# Single replacements in a minibinder against a Chelatococcus protein

The starting design is a 70-residue minibinder that rests its third and fourth helices, with the neighbouring loops, against a largely helical face of a putative nucleic acid-binding protein from Chelatococcus. All structures and binding effects here are computed, and none has been tested experimentally.

Target: MTSPTKVYCDTNIFIAAMEMQGGLSDQAWQVLDAVDEGRLVAVTSELSLAEVLVKPLAARDRKLADSYEGLIASRSCFEVLAVERAVLVRAASLRADRPGLKLPDAIHVATALSGECRFFPTTDKRLAVPPPLTALDLGPHLLQKIVRGAP

Starting binder: QKEYTVEEAREILKEGDFKGADAPLNAMYLLDAGRDDEELKEAIAKRFSFKQQRKAHKLMDYREAVRKAQ

Predicted starting complex, target first:
Amino acid sequence: MTSPTKVYCDTNIFIAAMEMQGGLSDQAWQVLDAVDEGRLVAVTSELSLAEVLVKPLAARDRKLADSYEGLIASRSCFEVLAVERAVLVRAASLRADRPGLKLPDAIHVATALSGECRFFPTTDKRLAVPPPLTALDLGPHLLQKIVRGAP
Amino acid sequence: QKEYTVEEAREILKEGDFKGADAPLNAMYLLDAGRDDEELKEAIAKRFSFKQQRKAHKLMDYREAVRKAQ
Repeated sequence: MTSPTKVYCDTNIFIAAMEMQGGLSDQAWQVLDAVDEGRLVAVTSELSLAEVLVKPLAARDRKLADSYEGLIASRSCFEVLAVERAVLVRAASLRADRPGLKLPDAIHVATALSGECRFFPTTDKRLAVPPPLTALDLGPHLLQKIVRGAP
Repeated sequence: QKEYTVEEAREILKEGDFKGADAPLNAMYLLDAGRDDEELKEAIAKRFSFKQQRKAHKLMDYREAVRKAQ
């Protein structure tokens, strides 16, 4: 009846899923599996693709680059949003209000707002996101917090 | 196991029933066939879940390991 919760996935979730093993990778895959099953809707930015591709392209790791290109493509319950002019204007506004917010993070936060996300998993404990977003630690119990954490 | 050409992959994408063809092996062959074509790569990726793509890439790694051992 109610729509599934929307979560914003920035670059770190995809890196954790594809390049890490153990705890963070497991948490990332729990989120991605929930999206596959329709229990969550995930949003990301095309900026995420630009960020994840740098390392494998520099290393000439074509398999990893191809994996990221396949992973970061819109499908059921997963939206990859363009970095449109309105997103860039909002990112600038966020930065004007938040000294220390770097442009890539501002674009991700602006994209999360444009996608009407509720949660923003992040490894940056100092990242301040505006309402209605809630920043969550990308770590243990992430999926539980997303599912249970409705205010 | 038969690899697909780019032309075969395009045809499968237009006509294929992916519910019966969601097997990781079919995903592997389609992803491999389309890797050099940006439009085809995106079209193929949109048809498969995160889990299917993960398994397809694991199968690609296994196939490469077997090939190197031979």

On helix 4, the binder's Phe50 nestles among the target's Trp29, Leu32, Val35, Asp36, Leu71, Arg75 and Phe78. Further along, Gln53, Arg54 and His57 meet target Gly70, Trp29 and Ser67, respectively. On helix 3, Ala45 lies against target Gly70, and Lys41 forms salt bridges with target Asp66 and Glu69. The binder's own Asp36, in a loop, pairs with target Arg62.

## Tyrosine in place of Lys46

With tyrosine in place of Lys46, the mutant is predicted to bind more weakly than the starting design. The lysine, on helix 3, only grazes target Ser74 and Arg75, yet the mutant cannot be placed reliably on the target. Such light contacts offer little explanation, and lysine stays.

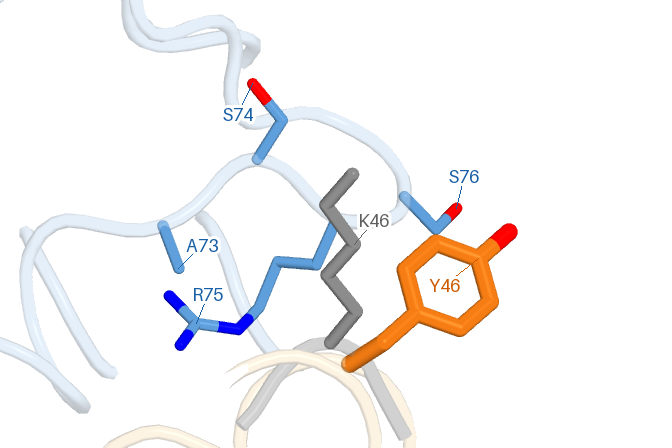
Tyrosine (orange) in place of binder Lys46 (gray), with target Ala73, Ser74, Arg75 and Ser76 in blue. Throughout, dashed lines are the polar contacts of just the one model drawn; the text counts only contacts that most of the models share.

## Tryptophan in place of Phe48

For tryptophan in place of Phe48, the prediction is worse binding. Phe48 sits in the loop before helix 4 and makes a backbone hydrogen bond to target Arg75. The mutant has no dependable binding position, perhaps because the larger ring disturbs that loop, and is set aside.

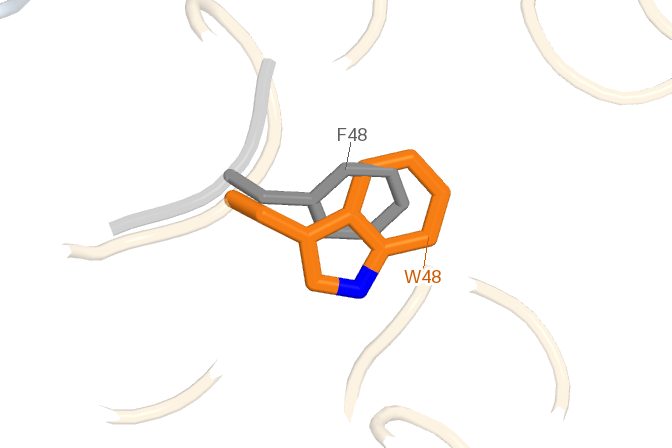
Tryptophan in place of binder Phe48, with no target residue close enough to draw.

## Leucine in place of Arg54

Leucine in place of Arg54 may well bind about as tightly as the running best, according to the model. Leucine keeps this helix 4 position against target Trp29 and adds Met18, both suitable hydrophobic partners. Binder Lys51 gains a salt bridge to target Asp33, while binder Asp36 loses its bridge to target Arg62. Gains and losses may cancel, and arginine stays.

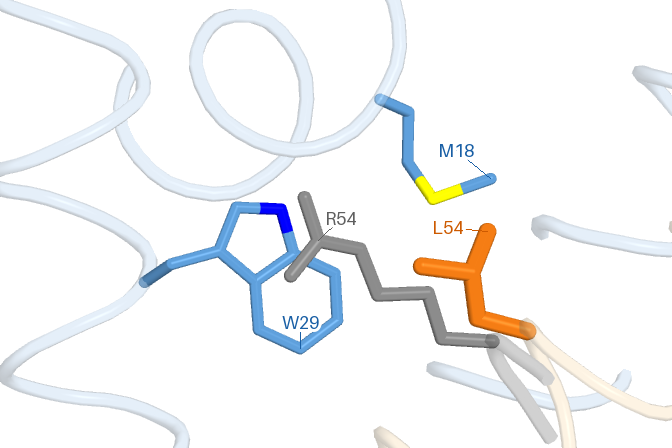
Leucine in place of binder Arg54, beside target Met18 and Trp29.

## Alanine in place of Glu42

The mutant with alanine in place of Glu42 is a keeper, predicted to bind better, and becomes the running best. Neither residue at this helix 3 position touches the target steadily, and binder Lys41 actually loses its salt bridge to target Glu69, so the contacts do not explain the gain. Alanine may steady the helix, or it may help to shed a negative charge near an acidic stretch of the target.

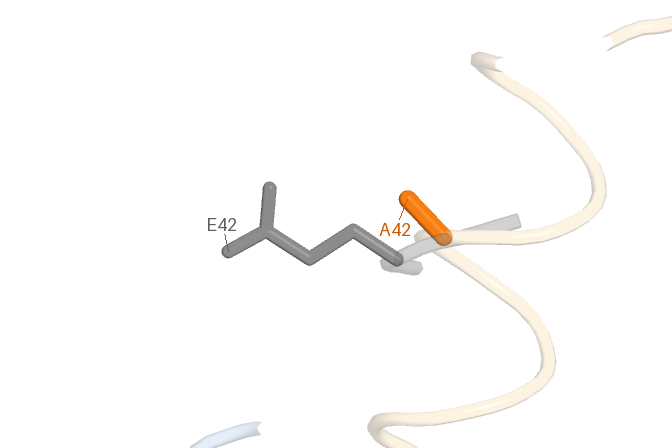
Alanine in place of binder Glu42, with no target residue near enough to show.

## Glycine in place of Ala45

Putting glycine in place of Ala45 is expected to raise affinity. The position gives up its packing against target Gly70 but keeps a backbone hydrogen bond to target Arg75, and binder Gln53 gains a hydrogen bond to the backbone of target Leu71. Glycine usually costs helix stability, but losing the methyl group may let helix 3 seat better. It is carried forward with Ala42.

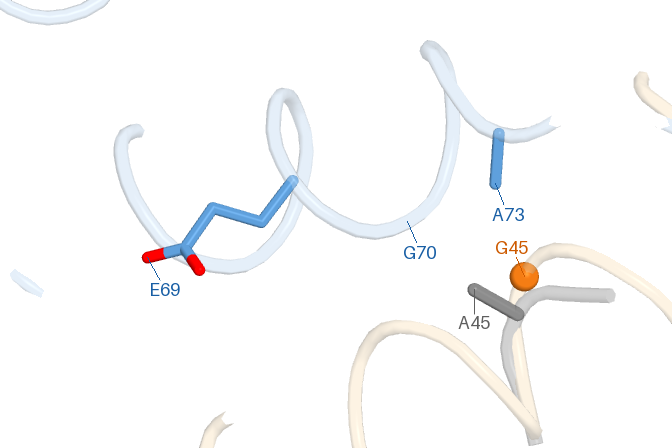
Glycine in place of binder Ala45, beside target Glu69, Gly70 and Ala73.

## Tryptophan in place of Arg35

When tryptophan is modelled in place of Arg35, the complex is strongly destabilized. In the running best, this loop arginine makes a backbone hydrogen bond to target Arg62, which tryptophan merely brushes. Binder Phe50 also loses target Trp29, and binder Gln53 its packing on target Gly70, suggesting that the disturbance reaches the centre of the interface. Arginine is retained.

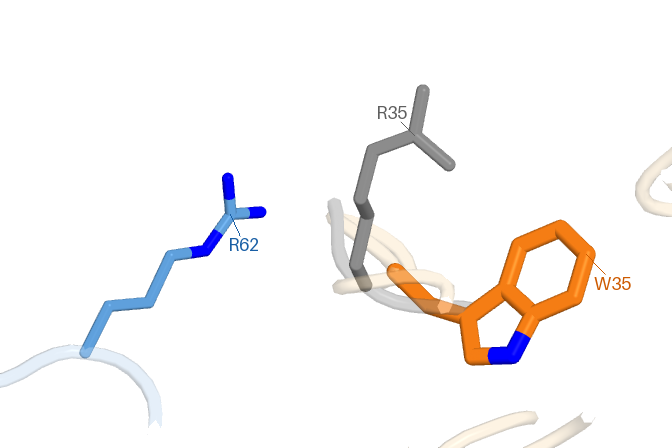
Tryptophan in place of binder Arg35, beside target Arg62.

## Serine in place of Gly45

Serine in place of Gly45 makes a weaker predicted binder than the running best. It restores contact with target Gly70 but loses the backbone hydrogen bond to target Arg75. Since glycine outdoes both alanine and serine, there may be little room for a side chain here.

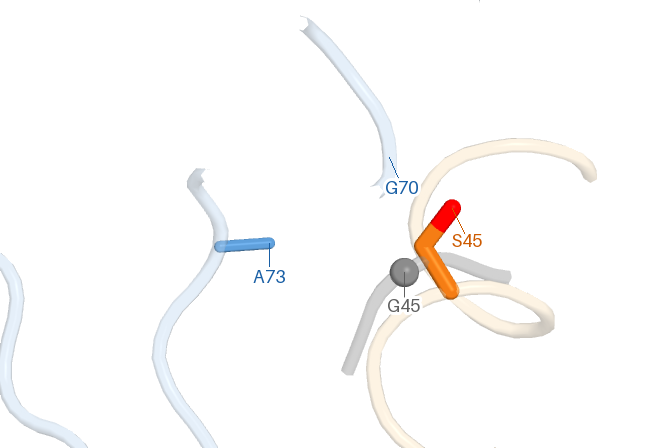
Serine in place of binder Gly45, beside target Gly70 and Ala73.

## Tyrosine in place of Gln53

The forecast for tyrosine in place of Gln53 is much worse binding. The glutamine hydrogen-bonds to the backbone of target Gly70 and Leu71, whereas the ring only leans on those residues. Binder Met28 and Leu31 find new contacts, but the salt bridges to target Arg62 and Asp66 disappear. Extra packing seems a poor exchange for these polar interactions.

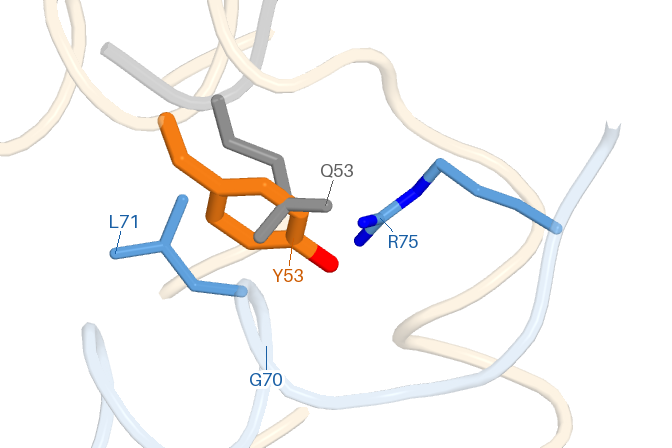
Tyrosine in place of binder Gln53, beside target Gly70, Leu71 and Arg75.

## Leucine in place of Phe48

Taken alone, leucine in place of Phe48 is expected to bind less tightly than the running best. The backbone hydrogen bond to target Arg75 survives, and binder Lys41 gains packing on target Glu69, so the contacts leave the loss unexplained. The phenyl ring may support the binder's own loop.

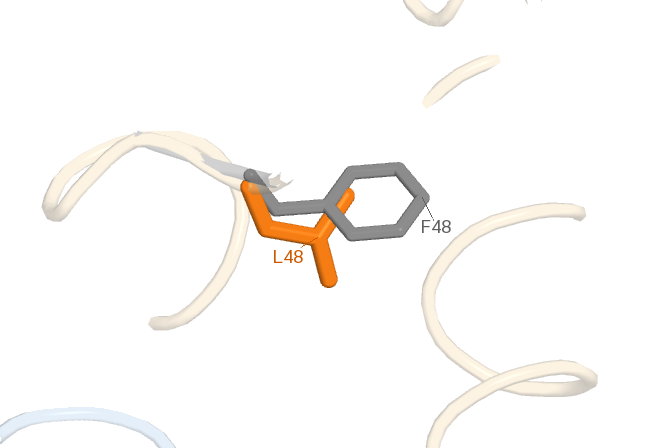
Leucine in place of binder Phe48, with no target residue within drawing range.

## Aspartate in place of Phe48

The mutant with aspartate in place of Phe48 is one to drop, with far worse computed binding. Where phenylalanine gives a backbone hydrogen bond to target Arg75, aspartate yields no trustworthy complex. A larger ring, a branched aliphatic chain and a small acid all fall short, which suggests that phenylalanine's particular shape matters.

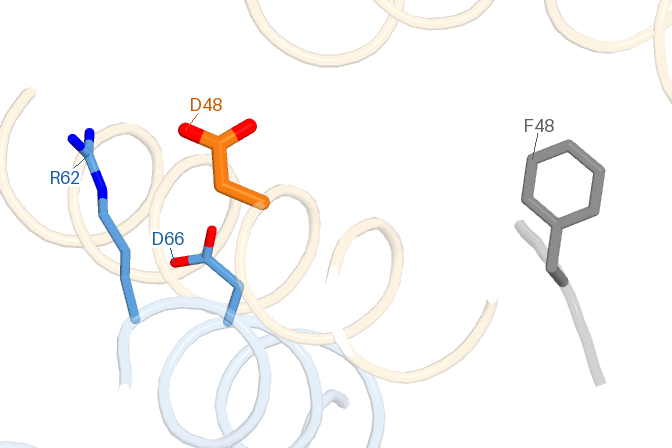
Aspartate in place of binder Phe48, laid onto the earlier design's pose, with target Arg62 and Asp66.

## Phenylalanine in place of Lys46

Introducing phenylalanine in place of Lys46 is predicted to reduce affinity. Like lysine, the ring only skims target Ser74 and Arg75. Elsewhere, binder Arg35 and Asp36 lose their bonds to target Arg62, and new contacts with target Asp66, Leu71 and Met18 apparently do not compensate.

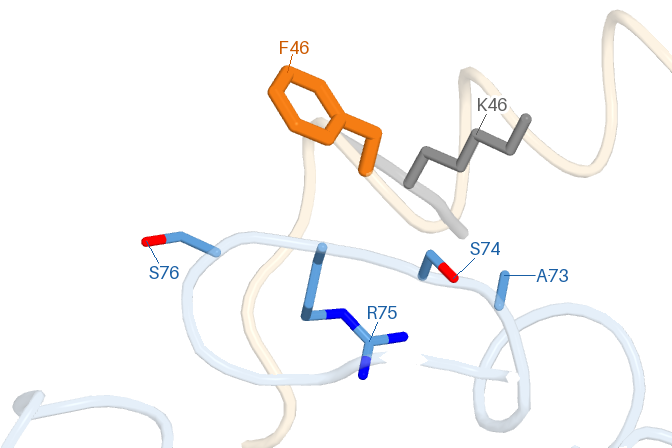
Phenylalanine in place of binder Lys46, beside target Ala73, Ser74, Arg75 and Ser76.

## Methionine in place of Lys46

With methionine in place of Lys46, the modelled complex is much less stable. Both side chains make the same glancing contacts with target Ala73, Ser74 and Arg75, which cannot account for the drop. Tyrosine, phenylalanine and methionine all remove a positive charge, so lysine's charge or its compatibility with solvent may be what counts.

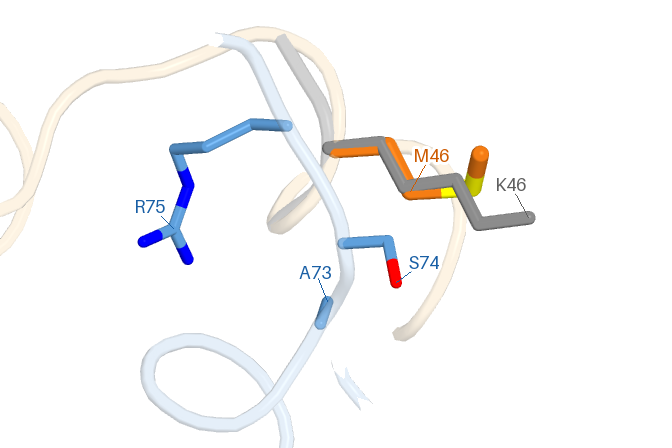
Methionine in place of binder Lys46, beside target Ala73, Ser74 and Arg75.

## Arginine in place of Ser49

Arginine in place of Ser49 turns the running best into a far weaker predicted binder. The serine, just before helix 4, tucks against target Asp36. Arginine could in principle pair with that acid, but it finds no steady contact and the binder docks differently, possibly for lack of space.

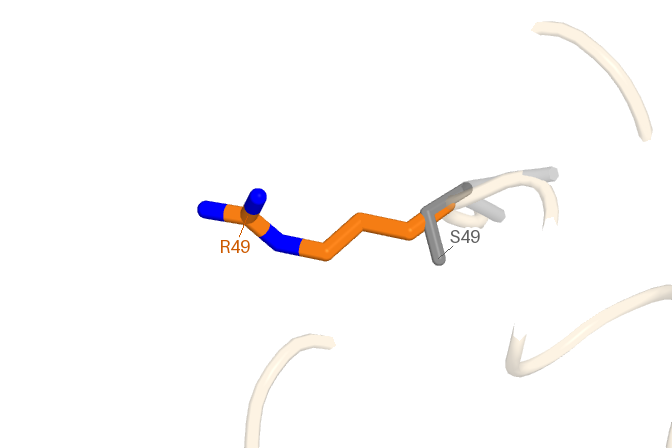
Arginine in place of binder Ser49, with the old binder laid onto the new pose and no target residue close enough to draw.

## Leucine in place of His57

For leucine in place of His57, the model points to worse binding. Histidine both touches and hydrogen-bonds to target Ser67, whereas leucine's side chain cannot make that bond and rests on target Lys63. Binder Gln53 also lets go of target Gly70, so the histidine may help hold helix 4 in position.

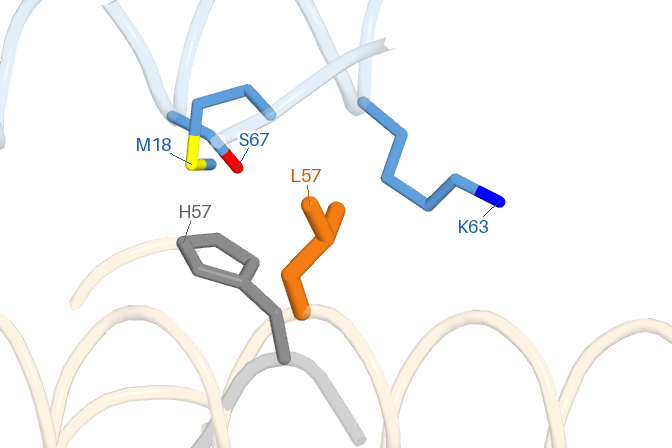
Leucine in place of binder His57, beside target Met18, Lys63 and Ser67.

## Alanine in place of Gly34

Alanine in place of Gly34 is predicted to bind much more tightly than the running best. Neither residue, on helix 2, has a lasting target contact, so the effect is probably indirect, perhaps through a firmer helix. Binder Lys41, Gln53 and His57 gain packing on target Glu69, Leu71 and Met18, respectively, while Gln53 releases target Gly70 and binder Arg35 loses its bond to target Arg62. Ala34 joins Ala42 and Gly45 in the running best.

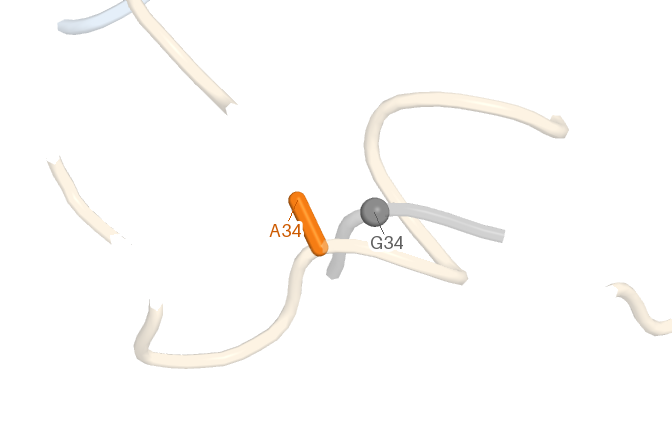
Alanine in place of binder Gly34, with no target residue near enough to show.

## Valine in place of Ser49

The mutant with valine in place of Ser49 is discarded, as its predicted binding is far worse. Serine fits against target Asp36, but with valine no convincing arrangement emerges. Taken with the arginine result, this suggests that the loop needs a small polar residue here.

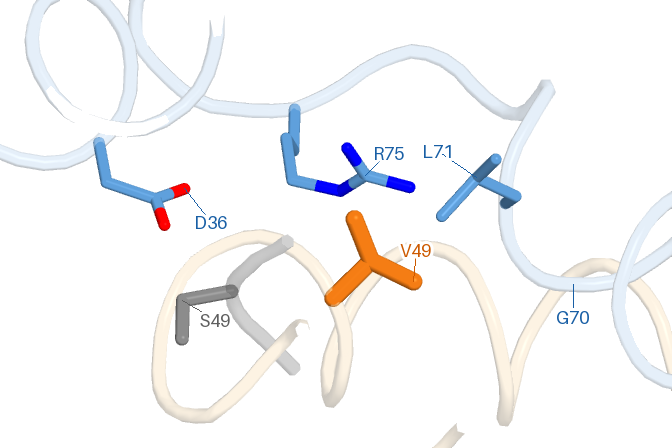
Valine in place of binder Ser49, laid onto the earlier design's pose, with target Asp36, Gly70, Leu71 and Arg75.

## Methionine in place of Ala42

Incorporating methionine in place of Ala42 is expected to leave affinity about the same. Both residues only brush target Glu69 and Ala73, so the extra length seems to find little to grip. Binder Arg35 regains its backbone hydrogen bond to target Arg62, while binder Ser49 slips off target Asp36. Alanine stays.

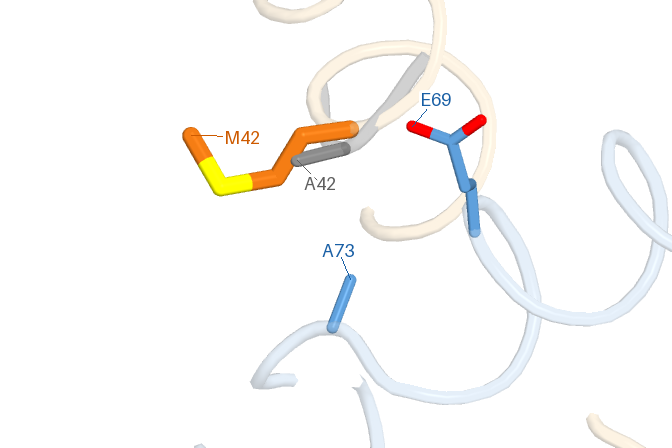
Methionine in place of binder Ala42, beside target Glu69 and Ala73.

## Glutamate in place of Gln53

When glutamate is modelled in place of Gln53, the complex is greatly destabilized. Glutamine lies against target Leu71 and hydrogen-bonds to its backbone, whereas glutamate rests on target Gly70. The binder shifts, losing its salt bridge to target Arg62 and the contact of its Ser49 with target Asp36. Glutamate and tyrosine both lack glutamine's amide, which probably donates the hydrogen bond at just the needed reach.

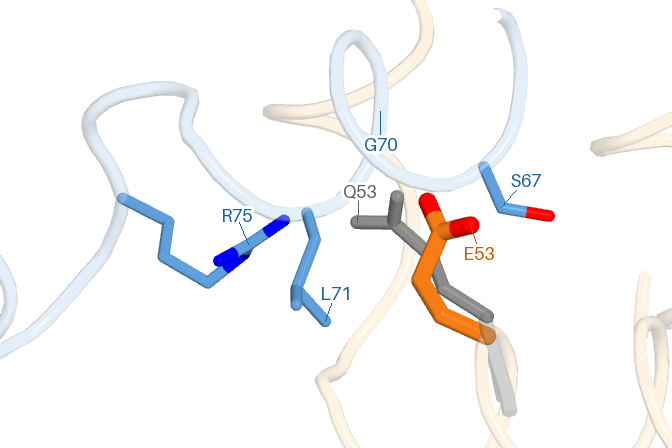
Glutamate in place of binder Gln53, beside target Ser67, Gly70, Leu71 and Arg75.

## The design with Ala34, Ala42 and Gly45

The best design overall carries alanine in place of Gly34, alanine in place of Glu42 and glycine in place of Ala45. It is predicted to bind far better than the start, with a confidently modelled interface.

Final binder: QKEYTVEEAREILKEGDFKGADAPLNAMYLLDAARDDEELKAAIGKRFSFKQQRKAHKLMDYREAVRKAQ

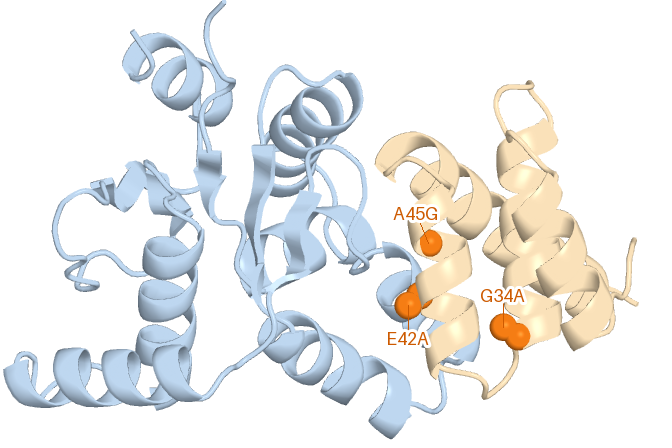
The whole final complex, with the target pale blue, the binder pale orange and the replacements at binder positions 34, 42 and 45 as orange spheres.

The predictions favor an interface carried by helix 4. Binder Phe50, never varied, occupies the largely hydrophobic patch around target Trp29, Leu32, Leu71 and Phe78. Position 53 wants a neutral amide for the backbone of target Leu71, and position 57 a hydrogen-bonding partner for target Ser67, while position 54 accepts arginine or leucine against target Trp29. Around these, binder Asp36 pairs with target Arg62, binder Lys41 with target Asp66 and Glu69, and binder Asp61 with target Lys63.

Elsewhere in the binder, the predictions favor alanine at 34, alanine or methionine at 42 and glycine at 45, with Arg35, Lys46, Phe48 and Ser49 left alone. They argue against enlarging positions 45 or 49, altering the amide at 53, or trading the charged residues at 35 and 46 for bulky hydrophobic ones.